# Antibody mutations against a DUF1330 domain-containing protein

A tyrosine on a strand, in a site otherwise rich in arginines, glutamates and small hydrophobic side chains, was the most distinctive residue on this face of the target, a DUF1330 domain-containing protein from Actinomycetes. The binder was an antibody Fv of 223 residues. All structures and binding outcomes here were computed by a model, and none was measured.

Target sequence: MAQYAERVREIVVAFGGTYRLRHREVRVLEGSWDREYLTLIEFPSMSRLMEFYESEEYRPWLELRKRSGEGDLIAVEG

Starting antibody: VH: QVQLVQSGAEVKKPGESVKVSCKASGYTDDSGMSHWVRQAPGQGLEWMGWIFPNIQHTQYNEKFKGRVTITADKSTSTAYMELSSLRSEDTAVYYCARSDGDKAYWGQGTTVTVSS VL: DIQMTQSPSSLSASVGDRVTITCKASQNILDDLAWYQQKPGKAPKLLISSASSLQSGVPSRFSGSGSGTDFTLTISSLQPEDFATYFCQQSLTAPVTFGQGTKVEIK

Modelled complex:
């Protein structure tokens, strides 16, 4: 767990990402949101975010996350 | 038994270049980031840049932009930092460092002296 | 860039004293702060990661606290081997930056 999180953090930072929230508990006020925690990462652009997401360095960790079925990952242009 | 061993001390003249090596051993996973940090005499630590050796992705401190080149040879588990156009203020101990999970490992340091 | 400001720049203390060193970041770095110890002629040694996580093999007299912009390293009872220079480091975003250091000297 700690080793996974630290390695992904290094990759995020290498592709220009900055964590704004890390593993913060969610308090649901309305709706059917069912995830307990939120991590928010900021990239300089959608293209830089996609470079990270599609990188060879991230791929093993992406596959691990998909296999576990844990969490959702979305990208939003701000 | 993670160990980072750096090349020996260098004495240089202004305008020359220096290339410091950092050989890693004892790692079970050598895909992590390699950092370079320097320390001038009596001064604090200054991050120079990193390399992510599997994809050869580098990032440099803008302060050194254009003068620093960091490379890695995965086959020998060795990272290199080259600093060009040396000045007297580049006199420092140069360190390589790598993370392995929640641990950090540092080389022994390489003293580079730039004498006028 | 995120500026890291340590205080004091130096201090004198006796064996057994409680020592407190502070580190202030110019912007919110969450808890992404590390503390290093460095002795003359040696590479820095990581003491604390993530503001408060004590590294394996580091004596329990060392502790870290804080989040956001204000962080503290505390040595509860100073020992002879603790006379050294201490640095904070942020790695939330590049460039990685360090505090200027705090030299802990024997009184």
């Amino acid at each position: 767990m700690a080793q996974y999180a630290e390695r992904v953090r290094e990759i995020v930072v290498a592709f220009g990402g900055t964590y704004r929230l890390r593993h913060r508990e969610v308090r649901v006020l309305e709706g059917s949101w069912d995830r307990e925690y939120l991590t928010l990462i900021e990239f300089p652009s959608m293209s830089r975010l996609m470079e990270f997401y599609e990188s060879e360095e991230y791929r093993p960790w992406l596959e691990l996350r998909k296999r576990s079925g844990e969490g959702d990952l979305i990208a939003v242009e701000g | 038994q993670v160990q980072l061993v750096q090349s020996g001390a260098e004495v240089k003249k202004p305008g020359e270049s220096v290339k410091v090596s950092c050989k890693a051993s004892g790692y079970t996973d050598d895909s992590g980031m390699s950092h370079w940090v320097r320390q001038a005499p009596g001064q604090g630590l200054e991050w120079m840049g990193w390399i992510f050796p599997n994809i050869q992705h580098t990032q440099y401190n803008e302060k050194f932009k254009g003068r620093v080149t960091i490379t890695a040879d995965k086959s020998t588990s060795t990272a290199y930092m080259e600093l060009s156009s040396l000045r007297s203020e580049d006199t420092a101990v140069y360190y390589c460092a790598r993370s392995d999970g929640d641990k950090a490992y540092w080389g022994q340091g390489t003293t580079v002296t730039v004498s006028s | 860039d995120i500026q890291m400001t340590q205080s004091p720049s130096s201090l004198s203390a006796s064996v057994g004293d409680r020592v407190t060193i502070t580190c202030k970041a110019s912007q919110n770095i969450l808890d992404d702060l590390a503390w290093y110890q460095q002795k003359p002629g040696k590479a820095p040694k990581l003491l604390i990661s993530s503001a408060s996580s004590l590294q394996s093999g580091v004596p329990s007299r060392f502790s870290g606290s804080g989040s956001g912009t204000d962080f503290t390293l505390t040595i509860s009872s100073l020992q002879p081997e603790d006379f050294a220079t201490y640095f904070c480091q942020q790695s939330l975003t590049a460039p990685v930056t360090f505090g200027q250091g705090t030299k802990v000297e024997i009184k």

Numbering runs sequentially along each chain rather than by an antibody scheme. Antibody residues are marked heavy or light, and each design was compared with its parent, the best design up to that point.

## Design 1: heavy F52N and heavy H57K

Heavy F52N with heavy H57K was disfavored by the calculation. CDR-H2 exchanged an aromatic ring for a small amide and a histidine for a flexible cation. Neither this design nor the starting antibody could be placed reliably on the target, so contacts offered no explanation.

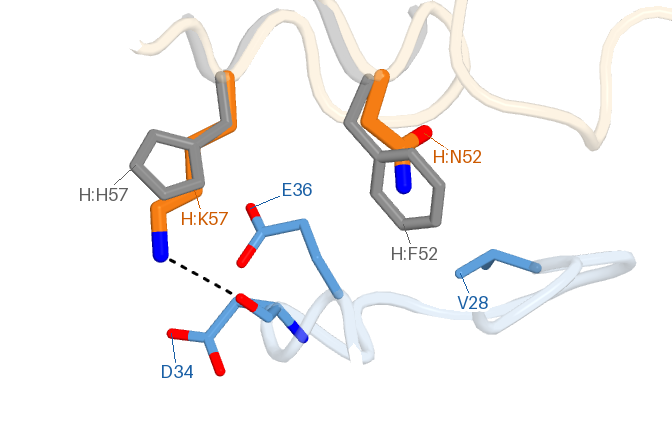
Heavy H57K and F52N near target V28, D34 and E36, with the old binder laid onto the new pose; old side chains are gray, new ones orange and target residues blue. Here and below, any dashes link polar atoms that lie close in one sampled model; the text follows the consensus of the predictions, so the two can differ.

## Design 2: heavy F52H and light L92V

Heavy F52H and light L92V made the antibody less likely to bind, by the model. Both reduced hydrophobic surface, in CDR-H2 and CDR-L3 respectively, but the pose remained too uncertain to link that chemistry to the loss.

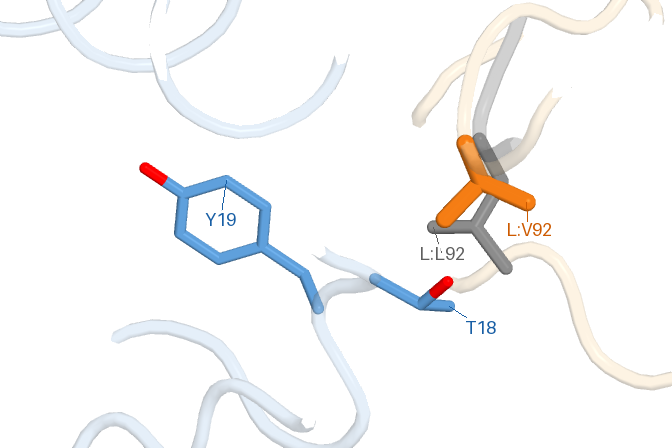
Light L92V beside target T18 and Y19.

## Design 3: heavy M33Y and heavy G101N

The pairing of heavy M33Y and heavy G101N was predicted to be harmful. It put a rigid ring in CDR-H1 and replaced a flexible glycine in CDR-H3. Again there was no dependable pose to interpret.

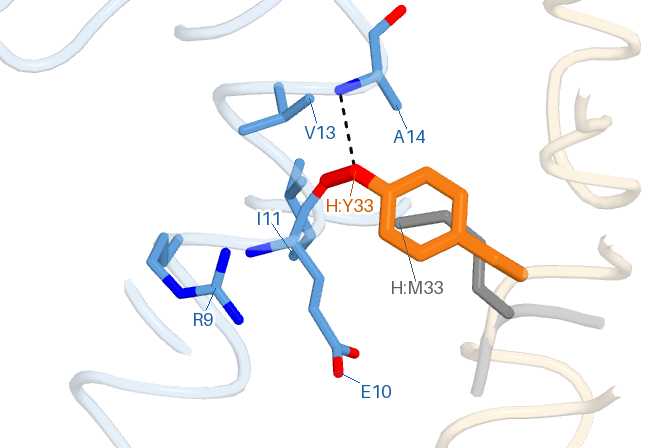
Heavy M33Y with target R9, E10, I11, V13 and A14.

## Design 4: heavy N54T and light L92I

Heavy N54T plus light L92I was expected neither to help nor to hurt, and the starting antibody remained the parent. Light I92 rested against target Y19, a reasonable partner for an aliphatic side chain, while heavy T54 found no lasting contact.

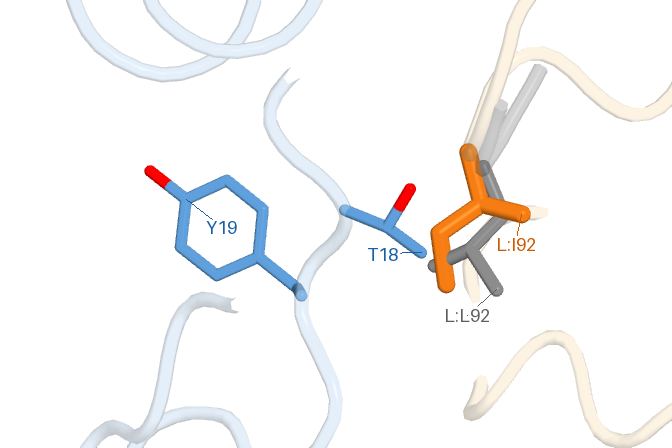
Light L92I next to target T18 and Y19.

## Design 5: heavy H57R and light A94E

Heavy H57R with light A94E was favored by the calculation, and both were carried forward. Where the parent's placement had been uncertain, heavy R57 now hydrogen-bonded to the backbone of target A14, despite lying near the similarly charged target R48. Light E94 only grazed target V13. Arginine's long reach and hydrogen-bond donors may explain the gain, though neither mutation was tested alone.

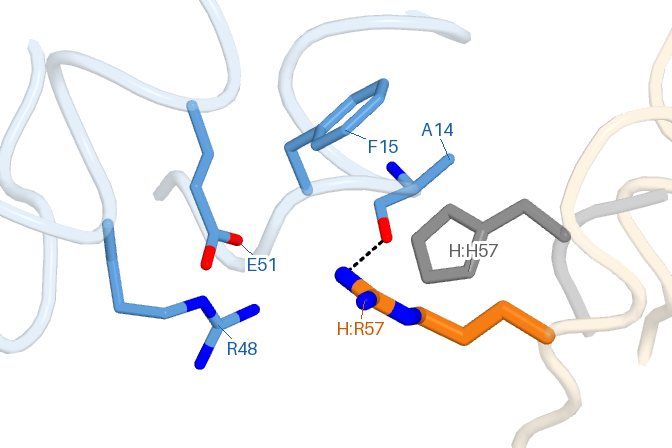
Heavy H57R among target A14, F15, R48 and E51.

## Design 6: heavy M33F and heavy N54D

Heavy M33F and heavy N54D were predicted to be very harmful together, and the pose became unreliable. In the parent, heavy M33 lay against target E10, V13 and A14, and heavy N54 hydrogen-bonded to target E57. A rigid ring may have fitted the helix poorly, and aspartate may have repelled the glutamate.

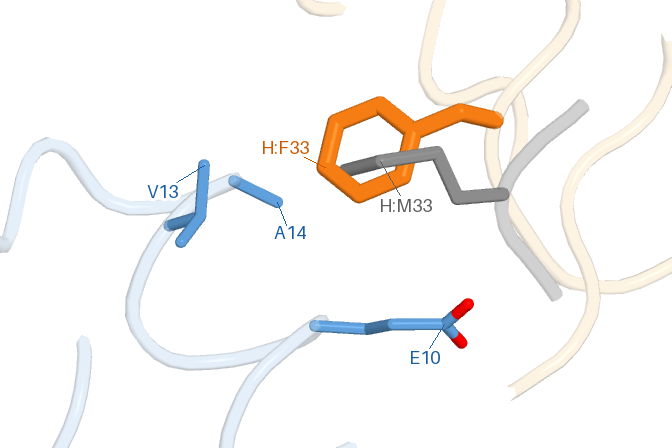
Heavy M33F with target E10, V13 and A14.

## Design 7: heavy S31A and heavy A104E

Heavy S31A with heavy A104E came out about level with the parent by the score and was not kept. Alanine gave up the serine's hydrogen bond to target R7, and heavy position 104 had no consistent contact before or after. That bond therefore seemed dispensable.

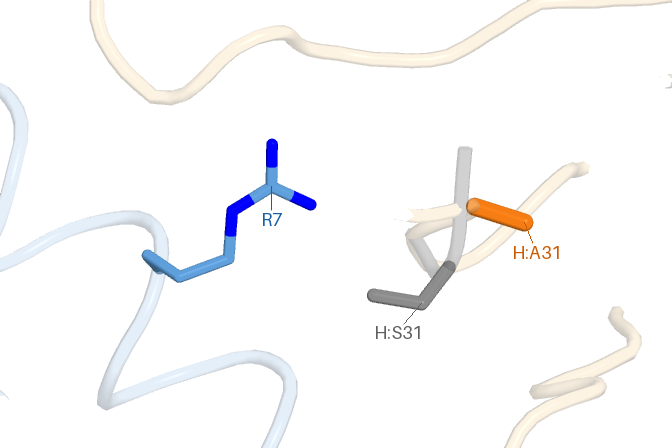
Heavy S31A near target R7.

## Design 8: heavy S31G and light V96Y

With heavy S31G and light V96Y, the antibody was more likely to bind, by the model, and became the parent. Glycine also dropped the bond to target R7, while light Y96 brushed target V13, where valine had made no regular contact.

Elsewhere, heavy S99 gained a hydrogen bond to target E10, and light L30 settled against target Y19 and R20. The benefit may thus have been indirect, through a change in how the loops sat.

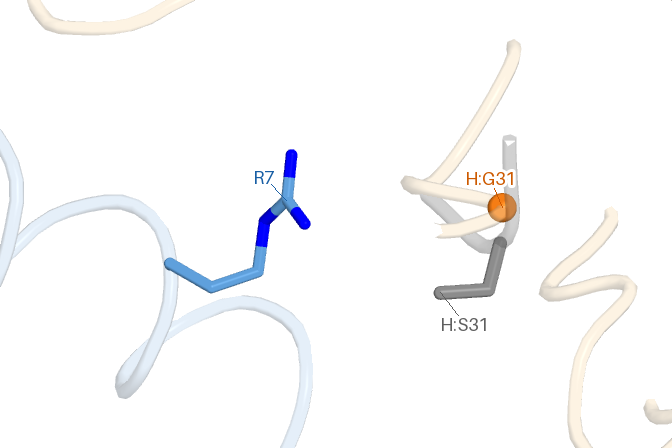
Heavy S31G alongside target R7.

## Design 9: heavy F52K and heavy G101L

Heavy F52K combined with heavy G101L was expected to hurt. Lysine retained the phenylalanine's contacts with target I11, A14 and E57, reached target E10 and formed a salt bridge with target E57, to which heavy N54 also gained a hydrogen bond. Heavy position 101 stayed peripheral, skimming target Q3 and R7 instead of Q3 and E6.

These contacts did not explain the loss. Burying a charge beside hydrophobic residues, or stiffening CDR-H3, may have cost more than the new bonds returned.

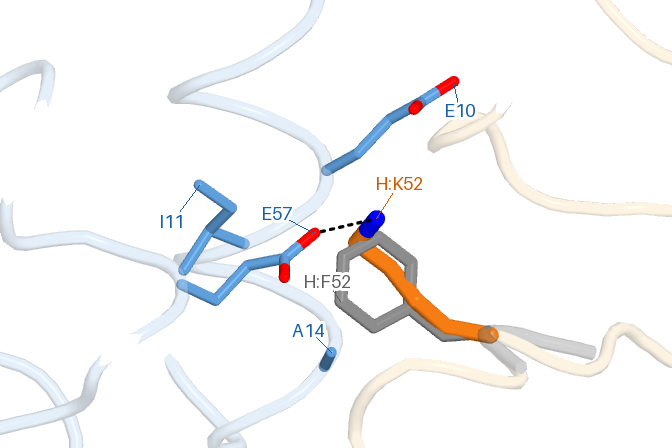
Heavy F52K amid target E10, I11, A14 and E57.

## Design 10: heavy R57K and light L30P

Heavy R57K with light L30P was inferior by the score. Lysine lost the arginine's hydrogen bond to the target A14 backbone and its salt bridge with target E51, yet stayed near the positive target R48. Proline reduced the leucine's packing across target Y19, R20 and L21 to a slight touch on R20, and light L92 also left target Y19. Either set of losses could have outweighed the contacts gained by heavy F52 and N54.

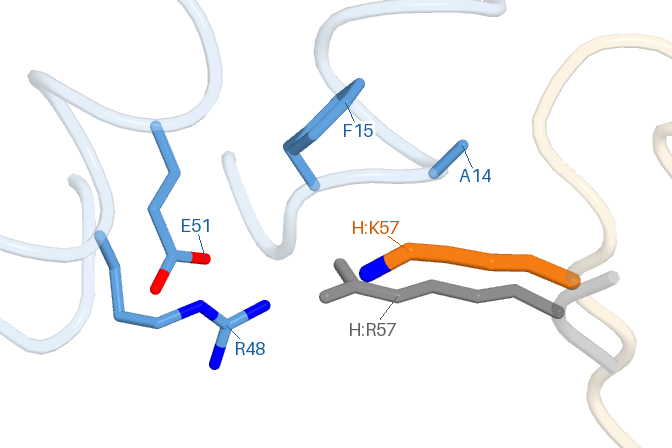
Heavy R57K with target A14, F15, R48 and E51.

## Design 11: heavy F52N and heavy G101A

Heavy F52N plus heavy G101A was strongly disfavored by the calculation and yielded no trustworthy pose. Asparagine was probably a poor substitute for the ring that had covered target I11, A14 and E57. Heavy G101 had only skimmed the target, but its backbone freedom might also have mattered.

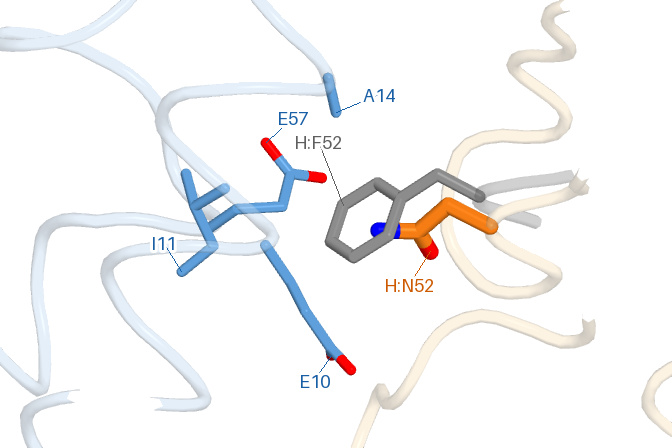
Heavy F52N near target E10, I11, A14 and E57, with the variant laid onto the earlier design's pose.

## Design 12: heavy M33L and light D32F

Heavy M33L and light D32F were predicted to be helpful as a pair and were kept. Light D32 had formed a salt bridge with target R22; phenylalanine instead lay against target R9, Y19 and R22. An aromatic ring can pack against both tyrosine and the flat ends of arginines, which may have suited this patch better than a charge.

Heavy L33 still met target E10 and V13, but lost the contact with target A14 and a backbone hydrogen bond to target E10. Heavy I55 also left target A14, while new hydrogen bonds joined the heavy G31 backbone to target R7 and light S50 to target R22.

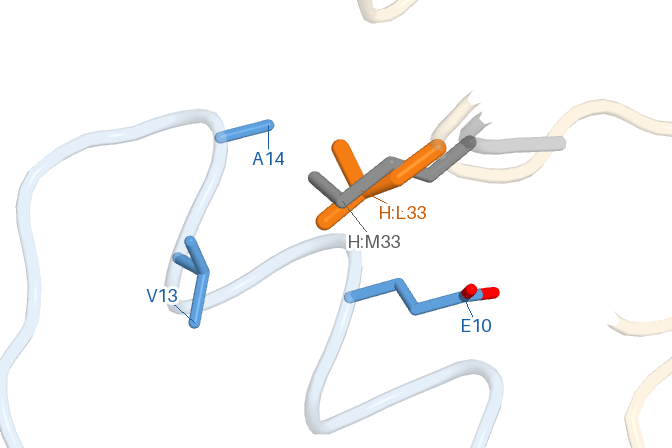
Heavy M33L beside target E10, V13 and A14.

## Design 13: light D31W and light F32Q

Light D31W with light F32Q left the antibody far less likely to bind, by the model, and without a credible pose. The mutations removed both the acid paired with target R22 and the ring lying against target R9, Y19 and R22. Tryptophan one position along apparently could not compensate.

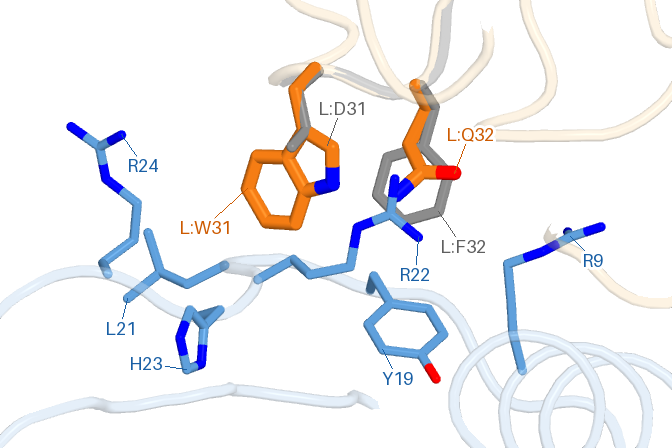
Light F32Q and D31W with target R9, Y19, L21, R22, H23 and R24, the variant being laid onto the earlier design's pose.

## Design 14: heavy R98Q and heavy G101N

Heavy R98Q together with heavy G101N was expected to hurt. Glutamine removed a positive charge near target R7, and asparagine added target Y4 to the glycine's faint contacts with target Q3, E6 and R7. Neither change accounted for the result; an altered CDR-H3 shape was one possibility.

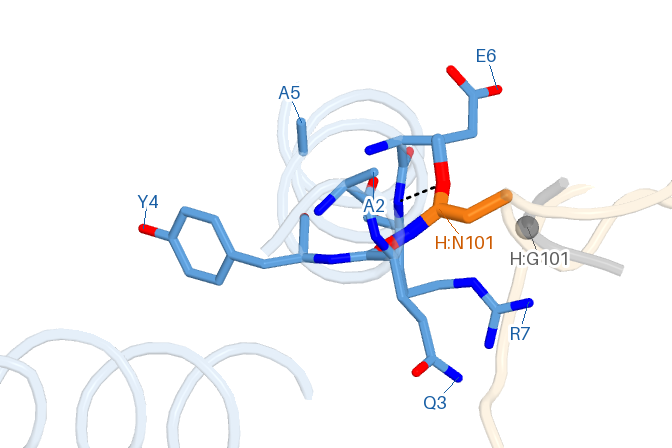
Heavy G101N along target A2, Q3, Y4, A5, E6 and R7.

## Design 15: light D31W and light L92N

Light D31W paired with light L92N was far inferior by the score. Tryptophan traded the salt bridge with target R22 for contact with target H23, and asparagine traded packing against target Y19 for hydrogen bonds to target R22. Light L30 came away from target Y19 and R20, and heavy G31 lost its bond to target R7.

New contacts from heavy L33, F52 and N54 did not make up the difference. Losing the salt bridge, the hydrophobic cover on target Y19, or both was the likely cause.

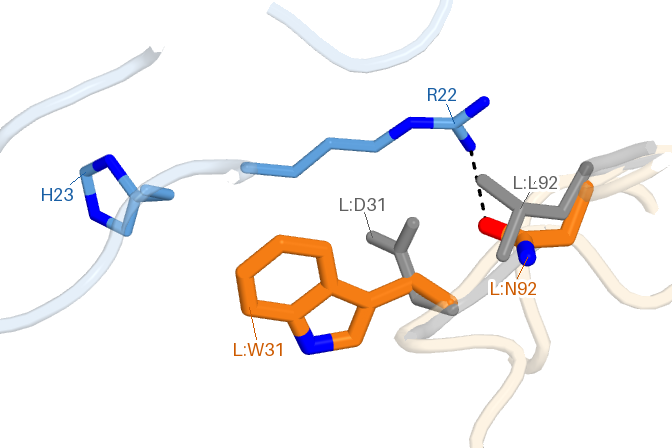
Light L92N and D31W near target R22 and H23, with the old binder laid onto the new pose.

## Design 16: heavy N54S and light S91Y

Heavy N54S with light S91Y was superior by the score and became the parent. Heavy S54 hydrogen-bonded to target E57, which the parent's asparagine had only leaned on. Light Y91 turned a marginal contact with target R9 into packing. Heavy F52 also gained contact with target I11, and the heavy D100 backbone bonded to target Q3. A hydroxyl facing a carboxylate and a ring beside an arginine were both plausible contributors.

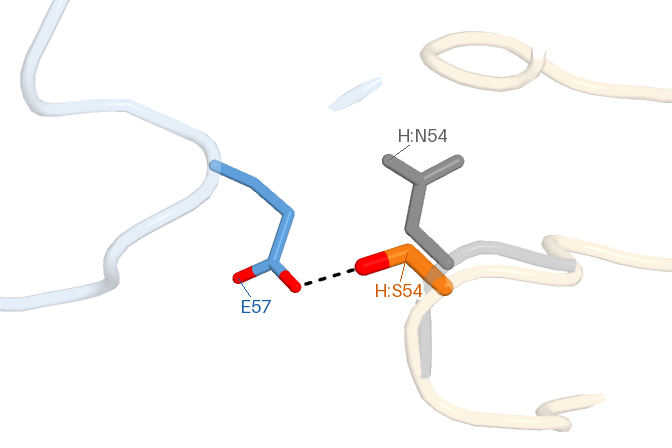
Heavy N54S next to target E57.

## Design 17: heavy G32R and heavy W50V

Heavy G32R and heavy W50V were predicted to be severely harmful in combination. Where glycine had grazed target R7 and E10, arginine pressed its positive charge against target R7. Valine lost the tryptophan's contacts with target V13 and A14, and the heavy G31 bond to target R7 disappeared. Although heavy I55 and R57 gained packing, repulsion and the missing ring could each have driven the loss.

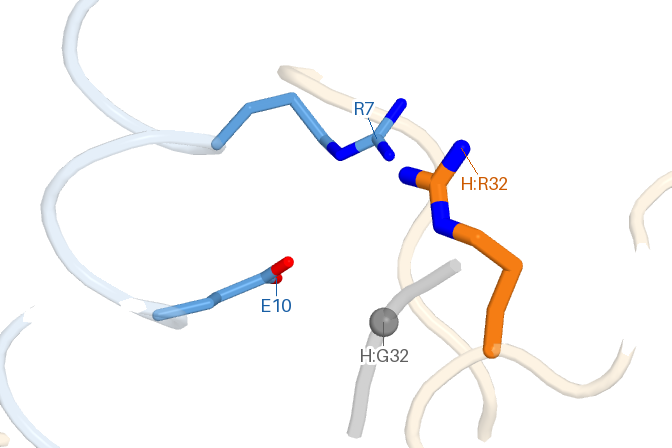
Heavy G32R near target R7 and E10, with the old binder laid onto the new pose.

## The resulting antibody

Design 16 was the best overall, far more likely to bind than the start, by the model, and its interface was predicted with confidence. It carried heavy S31G, M33L, N54S and H57R, and light D32F, S91Y, A94E and V96Y.

Final antibody: VH: QVQLVQSGAEVKKPGESVKVSCKASGYTDDGGLSHWVRQAPGQGLEWMGWIFPSIQRTQYNEKFKGRVTITADKSTSTAYMELSSLRSEDTAVYYCARSDGDKAYWGQGTTVTVSS VL: DIQMTQSPSSLSASVGDRVTITCKASQNILDFLAWYQQKPGKAPKLLISSASSLQSGVPSRFSGSGSGTDFTLTISSLQPEDFATYFCQQYLTEPYTFGQGTKVEIK

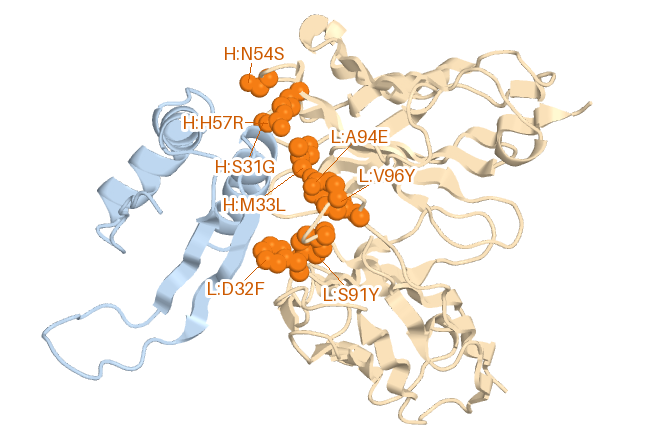
The whole final complex, with the target pale blue, the binder pale orange and side chains that differ from the start as orange spheres.

## What the predictions favored

Every mutation came in a pair, so preferences at single positions are inferences. Around target R9 and the strand from Y19 to R22, the predictions favored aromatic rings at light 32 and 91 and leucine at light 30. An acid at light 31 and a hydroxyl at light 50 supplied polar partners for target R22.

Along the target helix from E10 to F15, they favored hydrophobic cover from heavy L33, W50, F52 and I55. Beside it sat a small hydrogen-bond donor at heavy 54 for target E57 and an arginine at heavy 57 for the target A14 backbone. Target R7 was met by the acid of heavy D29 and the backbones of heavy G31, S99 and D100.

The calculation disfavored designs with an aromatic ring at heavy 33, a polar residue at heavy 52, a small one at heavy 50, or any tested replacement of heavy G101. It also weighed against those that put tryptophan at light 31, uncovered target Y19, or added a like charge beside target R7 or E57.